# Fitting a minibinder to a helix and a strand edge

The surface this binder covers is made of a helix and a neighboring beta strand, with a loop trailing from the strand's end. The helix mixes hydrophobic side chains with glutamates, while the strand has an open edge of backbone available for hydrogen bonding. Both belong to an archaeal HTH asnC-type domain-containing protein.

The target sequence: MDETDATIIKLLTANARTSFRKIARDLGVSPDTVISRYQALHEQGVIRGSTVVLDPKKIGYKGMAAFMIDTSPTNVIATESSASEESSYILETLIKMPDIILATKTVGDHDMLAIAVIKDVEHLIETGENIAKISGVKDLQVSFWVEKAELHPKYFII

The starting design, a 63-residue minibinder: HRPPPNAREKRRQRRELKADAEKVWAELEEALANGDKDYEALRNRYRVTIYSDGGLEFEELPQ

A model of the two together, with the target as the first chain:
Amino acid sequence: MDETDATIIKLLTANARTSFRKIARDLGVSPDTVISRYQALHEQGVIRGSTVVLDPKKIGYKGMAAFMIDTSPTNVIATESSASEESSYILETLIKMPDIILATKTVGDHDMLAIAVIKDVEHLIETGENIAKISGVKDLQVSFWVEKAELHPKYFII
Amino acid sequence: HRPPPNAREKRRQRRELKADAEKVWAELEEALANGDKDYEALRNRYRVTIYSDGGLEFEELPQ
């Protein structure tokens, strides 16, 4: 990835609605060059898409929670392939759950992390119970907060 | 070695967890409304564990 690609990414990270014409002007290149570079970045998976950034409190979410998840093998004869499949199943299930905004494997005191936007205490408990019953989950620990949570997509910047 | 709770215990544990969590939630909201600088200490004083068998634990942590 060269300086031209890096500048395209920087400008679109600041405003995903920035026109390719404006980017081309800023770079001193043709709009066709910007289009070609953007298409390559998308095909390579560097740019995966764009979305809106919302304030969760304004759409009914009063807080957030982090679920630190511990797993246990469900297979009597555990292998590296079997463990990888179980981890992938849990992650795919978490990503599909309403209001989960991040899920990942971790290394440390816990095996996985999920972060959710939470409406109230009942929703917090229900969300935790639904995670805990996923096949392969042993238990989880919960942290929650009620501060205005600003979703900042820094995880998605090179 | 934790024994799994029966149905009566699960209902009681859930009721108690909800009551405790609602108290903490209300304390956090009040602290934010008043600009209380101690919010960070309040946010981290509890540990909740949810087990796959439906068991629940609520633990108050030292500051």

The binder's helix runs across Val121, Ile125 and Phe144 of the target, and its first strand pairs with the target strand from Lys138 to Val142. Every structure and binding outcome here comes from computation, not from experiment. Each mutant carries a single substitution and is compared with the parent, meaning the best design up to that point.

## The binder's helix and first strand

What happens when the binder's Glu22 becomes Ile? The glutamate sits on the helix and rests against the target's Val121. Predicted binding is much weaker, and the mutant cannot be placed on the target with any confidence. Isoleucine looks like a natural partner for valine, so the original contact does not explain the loss. The glutamate may matter as a polar residue at the edge of the interface.

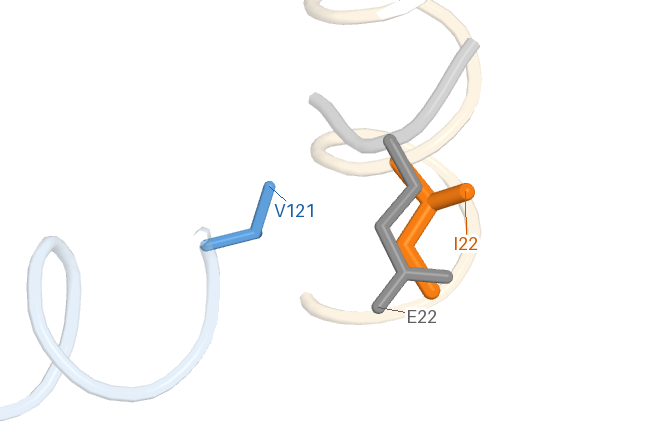
Glu22 to Ile beside Val121, with the old side chain in gray, the new one in orange and target residues in blue. Each close-up shows one of several predicted models, with close polar atoms joined by dashes; the text goes by what most predictions agree on, which may be fewer bonds.

How does Ile50 to His fare on the binder's first strand? Ile50 lies against the target's Gly128, Glu129, Leu140 and Val142, and forms a backbone hydrogen bond with Leu140. The substitution is predicted to weaken binding, and no reliable bound arrangement emerges. One tentative reading is that this parent depends on the isoleucine's hydrophobic packing to stay seated.

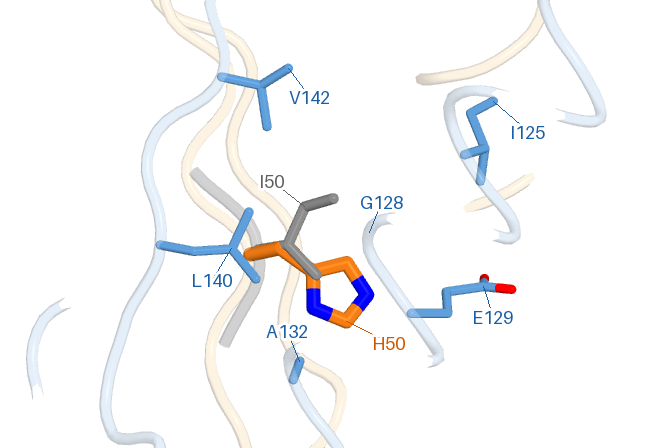
Ile50 to His, with the target's Ile125, Gly128, Glu129, Ala132, Leu140 and Val142.

What does Arg14 to Asn do? This arginine on the binder's helix forms salt bridges with the target's Glu122 and Glu129, and also leans on Ile125 and Glu129. Predicted affinity decreases sharply, leaving the binder's position uncertain. Asparagine is short and neutral, so it probably lacks both the reach and the charge to engage the glutamates.

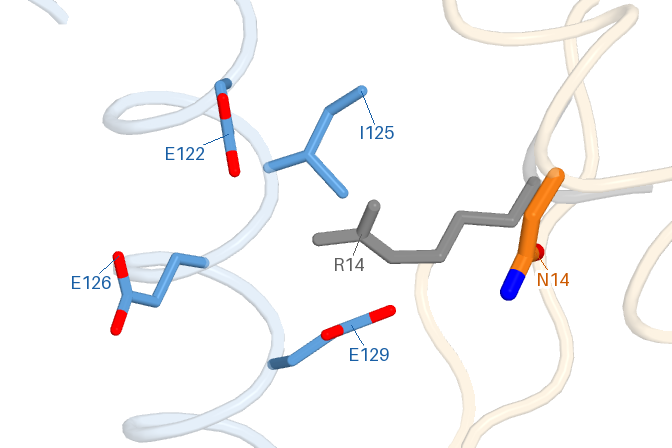
Arg14 to Asn, with the target's Glu122, Ile125, Glu126 and Glu129.

And Ile50 to Leu, a swap between isomers? The binder's isoleucine again starts out among the target's Gly128, Glu129, Leu140 and Val142. The change is computed to be unfavorable. Leucine keeps the backbone bond and most of the packing, but no longer reaches Val142. Nearby, the binder's Val48 also loses its packing on Val142, while Thr49 picks up the target's Asp139. Moving the side-chain branch seems to shift how the paired strands sit.

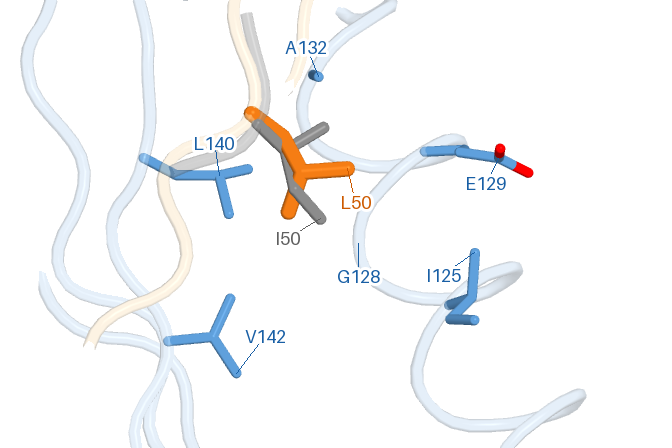
Ile50 to Leu, shown among Ile125, Gly128, Glu129, Ala132, Leu140 and Val142 of the target.

What about an aromatic ring on the binder's helix, Glu22 to Phe? The glutamate's only partner is the target's Val121. This mutant is predicted to destabilize the complex severely, and it has no dependable docked structure. Hydrophobic residues of quite different shapes have now given the same result, which suggests that the glutamate's polarity or charge matters, though the contacts do not show how.

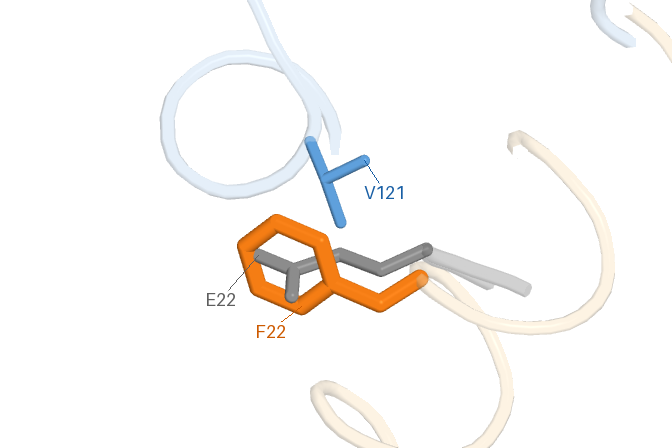
Glu22 to Phe next to the target's Val121.

How does the complex respond to Leu17 to Met? Leu17, on the binder's helix, sits against the target's Ile125. Predicted binding is weaker. Methionine still touches Ile125, so no lost contact accounts for the difference. Its flexible, unbranched chain may simply fit less snugly than leucine.

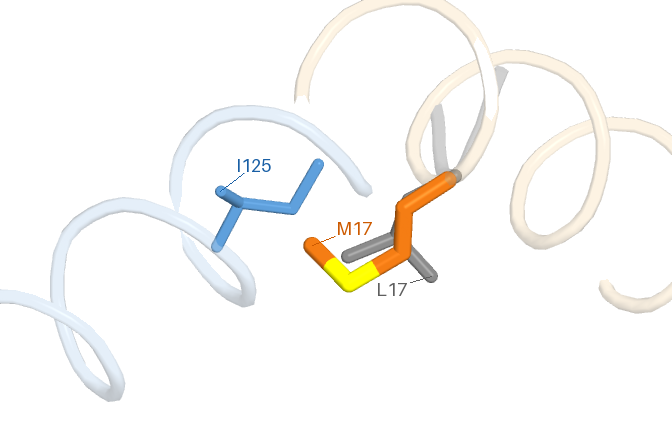
Leu17 to Met against the target's Ile125.

## Around the target's loop

What follows from Tyr39 to Glu? This binder loop residue hydrogen-bonds to the backbone of the target's Val146 and rests on Glu147. Predicted affinity is about the same. The new glutamate gives up those contacts and brings a like charge close to Glu147, but the binder's Arg43 now forms a salt bridge with that residue. The new pairing may offset the losses. Tyr39 stays in the parent.

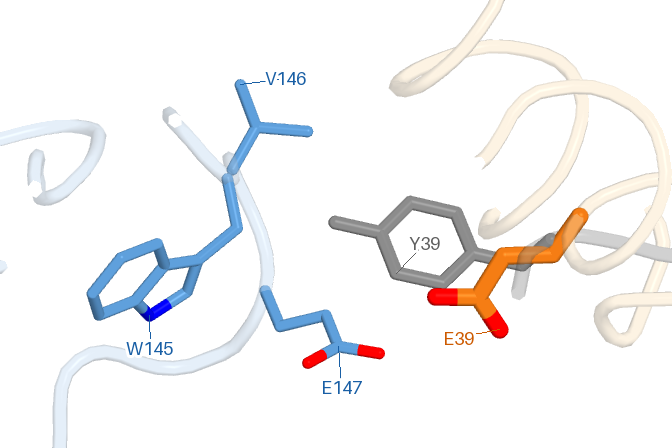
Tyr39 to Glu, with the target's Trp145, Val146 and Glu147.

What is the effect of Trp25 to Val? The tryptophan projects from the binder's helix and spreads across the target's Lys62, Gly63, Ile118, Asp120, Val121, Phe144 and Val146. The substitution is predicted to destabilize the complex. Valine retains only Phe144 and Val146, although the binder's Lys18 gains a contact with Val121. A small side chain most likely leaves bare much of the surface that the indole ring covers.

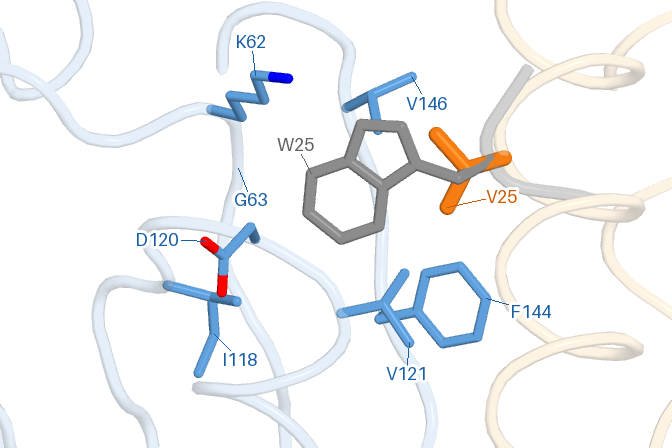
Trp25 to Val, surrounded by the target's Lys62, Gly63, Ile118, Asp120, Val121, Phe144 and Val146.

## Along the paired strands and helices

How does Arg47 to His play out? Arg47, on the binder's first strand, lies against the target's Gln141. Predicted affinity decreases. Histidine keeps that contact and even adds a hydrogen bond to Gln141, but the binder's Val48 loses its packing on Val142, and Ile50 loses its contact with Glu129. The new bond apparently does not pay for looser packing farther along the strand.

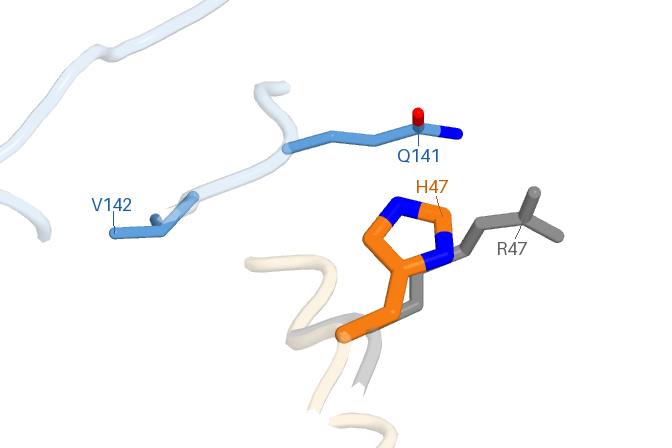
Arg47 to His beside the target's Gln141 and Val142.

What comes of Leu17 to Ala? The binder's leucine covers part of the target's Ile125. Trimming it is computed to be unfavorable. Alanine only grazes Ile125, so the probable cost is lost hydrophobic contact. Together with the methionine mutant, this suggests that both size and shape count here.

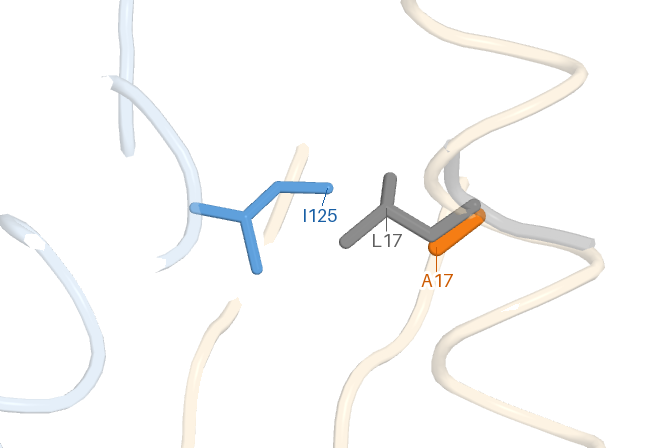
Leu17 to Ala near the target's Ile125.

Where does Arg14 to Leu lead? The binder's arginine bridges the target's Glu122 and Glu129 while lying across Ile125. The substitution is predicted to weaken binding greatly, and the model gives no trustworthy placement for the mutant. Leucine could in principle keep a hydrophobic contact, but like asparagine it cannot form salt bridges. Both results point to the need for a long, positively charged side chain.

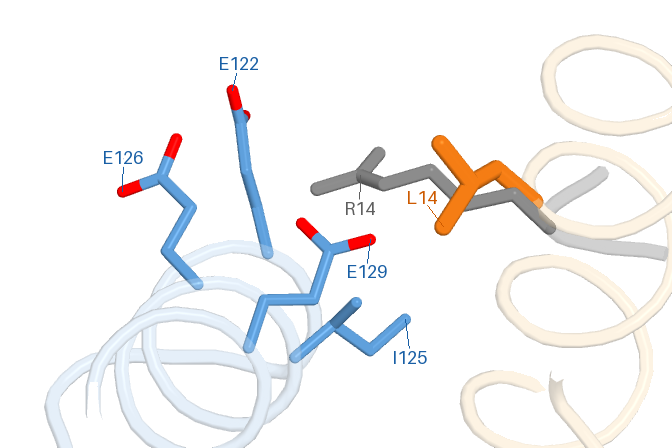
Arg14 to Leu among the target's Glu122, Ile125, Glu126 and Glu129.

What does the interface make of Ala21 to Lys? This small residue on the binder's helix touches the target's Val121. Predicted binding is far weaker, with no convincing bound structure. Although the target helix carries several glutamates, position 21 faces a hydrophobic part of it, and burying a charge there is probably costly.

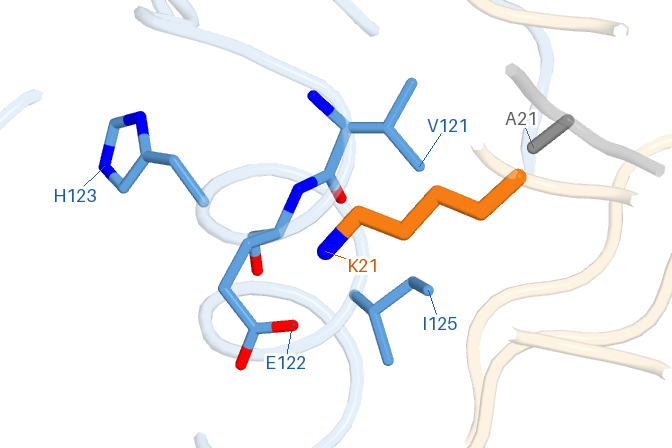
Ala21 to Lys, with the mutant laid onto the parent's pose near the target's Val121, Glu122, His123 and Ile125.

## The margins of the interface

What happens with Tyr51 to Phe, which removes a hydroxyl group? Tyr51, on the binder's first strand, rests against the target's Asp139. Predicted binding is essentially unchanged. Phenylalanine makes the same contact, suggesting that the hydroxyl adds little. The parent keeps its tyrosine.

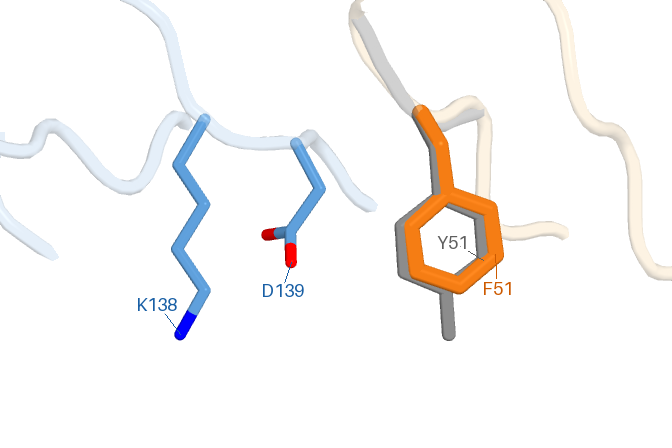
Tyr51 to Phe beside the target's Lys138 and Asp139.

How about Glu40 to Met? This residue lies in a binder loop and has no consistent contact with the target. The substitution is computed to be about neutral and is not carried forward. Methionine finds no lasting partner either, so the position probably has little to do with the interface.

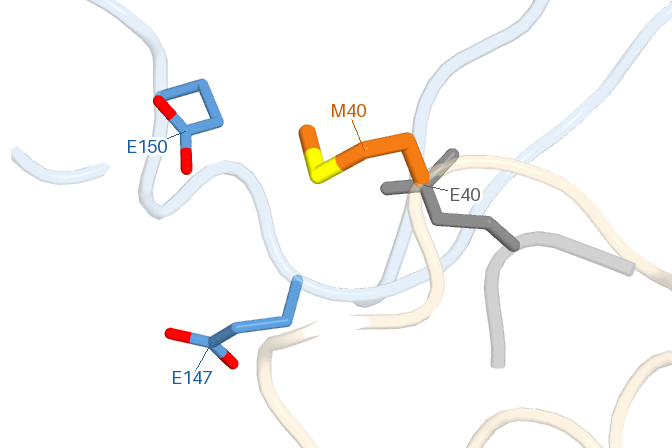
Glu40 to Met, with the target's Glu147 and Glu150.

## On and beside the target's helix

What does Ala21 to Leu do to the complex? The alanine on the binder's helix reaches only the target's Val121. Predicted affinity increases substantially, and this mutant becomes the parent. Leucine keeps Val121 and extends to Ile125 and Phe144, touching both the target's helix and its strand. It appears to fill a hydrophobic hollow that alanine leaves partly empty. That also suggests the trouble with lysine is its charge more than its bulk.

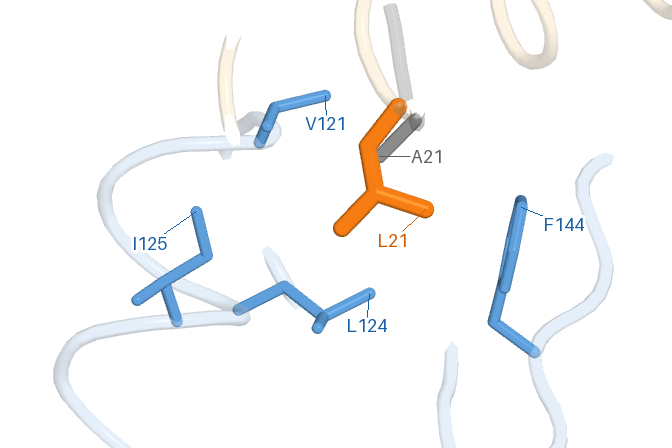
Ala21 to Leu, with the target's Val121, Leu124, Ile125 and Phe144.

With Leu21 in place, how does Leu17 to Tyr perform? The binder's Leu17 still lies on the target's Ile125. The change is predicted to destabilize the complex. Tyrosine keeps that contact, but the binder's Arg14, a helical turn away, loses its packing against Ile125 and Glu129. The ring may be nudging the arginine aside. Smaller, more flexible and larger residues have all fallen short of leucine here.

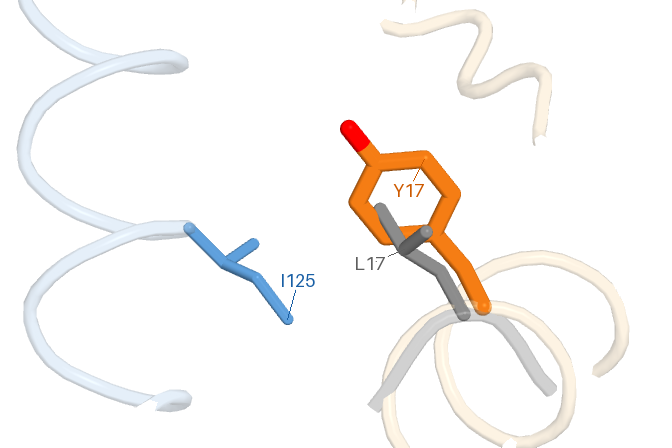
Leu17 to Tyr against the target's Ile125.

What does Ile50 to His do in the Leu21 parent? The binder's isoleucine contacts the target's Gly128, Glu129, Leu140 and Val142, with its backbone bonded to Leu140. This time predicted affinity holds about level, and the parent keeps Ile50. Histidine loses Val142 but retains the rest, adding a contact with Ile125 and a hydrogen bond to the backbone of Glu129. Since the same substitution is computed to be unfavorable in the starting design, Leu21 may anchor the binder well enough for histidine to settle in.

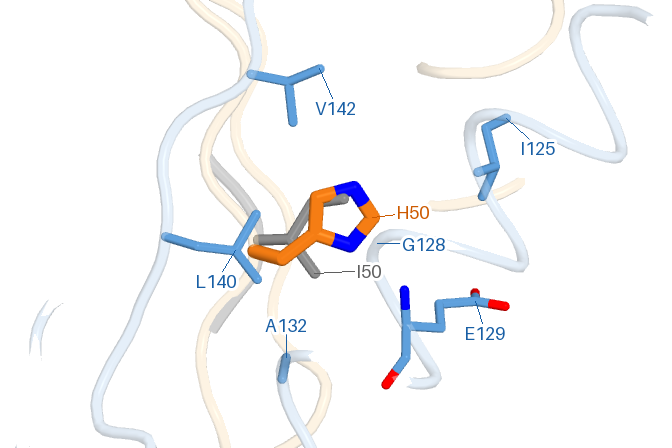
Ile50 to His in the Leu21 parent, with the target's Ile125, Gly128, Glu129, Ala132, Leu140 and Val142.

What about Leu56 to Lys, on the binder's second strand? The leucine only brushes the target's Glu129. The substitution is predicted to strengthen binding, and it is carried forward. Lysine lies along Glu129 and forms a salt bridge with it, while the binder's Ile50 loses its contacts with Glu129 and Val142. Giving the acidic side chain a charged partner seems to outweigh that lost packing.

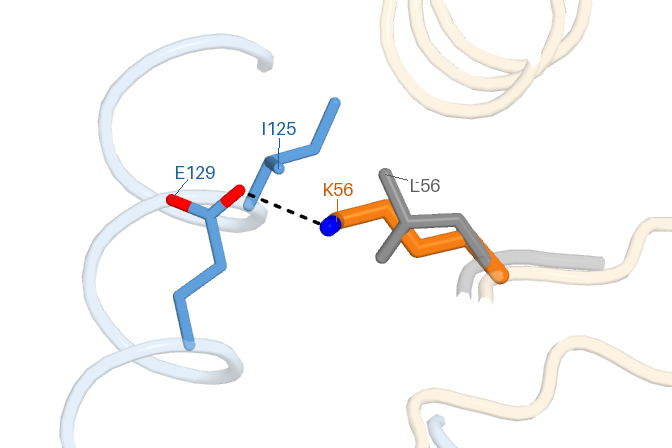
Leu56 to Lys, with the target's Ile125 and Glu129.

## The assembled interface

The best design combines Ala21 to Leu with Leu56 to Lys. Its predicted binding is far stronger than that of the starting design, and its interface is modelled with confidence.

Its sequence: HRPPPNAREKRRQRRELKADLEKVWAELEEALANGDKDYEALRNRYRVTIYSDGGKEFEELPQ

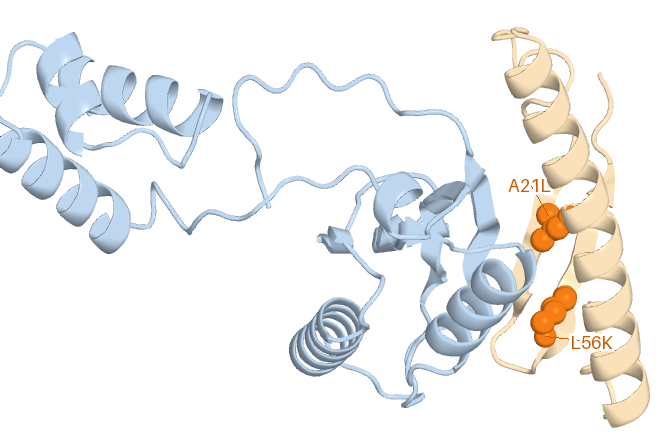
The whole final complex, with the target in pale blue, the binder in pale orange and the side chains that differ from the start as orange spheres.

## What this target wants from a binder

The predictions favor a well-filled hydrophobic center. On the binder's helix, Leu21 spans the target's Val121, Ile125 and Phe144, Leu17 covers Ile125, and the broad ring of Trp25 reaches from Lys62 to Val146. They disfavor lysine at position 21, a small residue at 25, and Ala, Met or Tyr at 17.

Around that center, the predictions favor long, positive side chains facing the target's glutamates. The binder's Arg14 pairs with Glu122 and Glu129, and Lys56 with Glu129. Lys18 also pairs with Glu122, though its contribution is untested. Neutral replacements for Arg14 and hydrophobic ones for the binder's Glu22 bring some of the largest computed losses.

Along the target's strand edge, the final model has backbone hydrogen bonds from the binder's Val48, Ile50 and Ser52 to Val142, Leu140 and Lys138, respectively. The predictions favor keeping Arg47 and Ile50 there, with histidine tolerated at 50 only alongside Leu21. Binder positions 39, 40 and 51 accept the substitutions tried with little predicted effect, which makes them the likeliest places to have some freedom.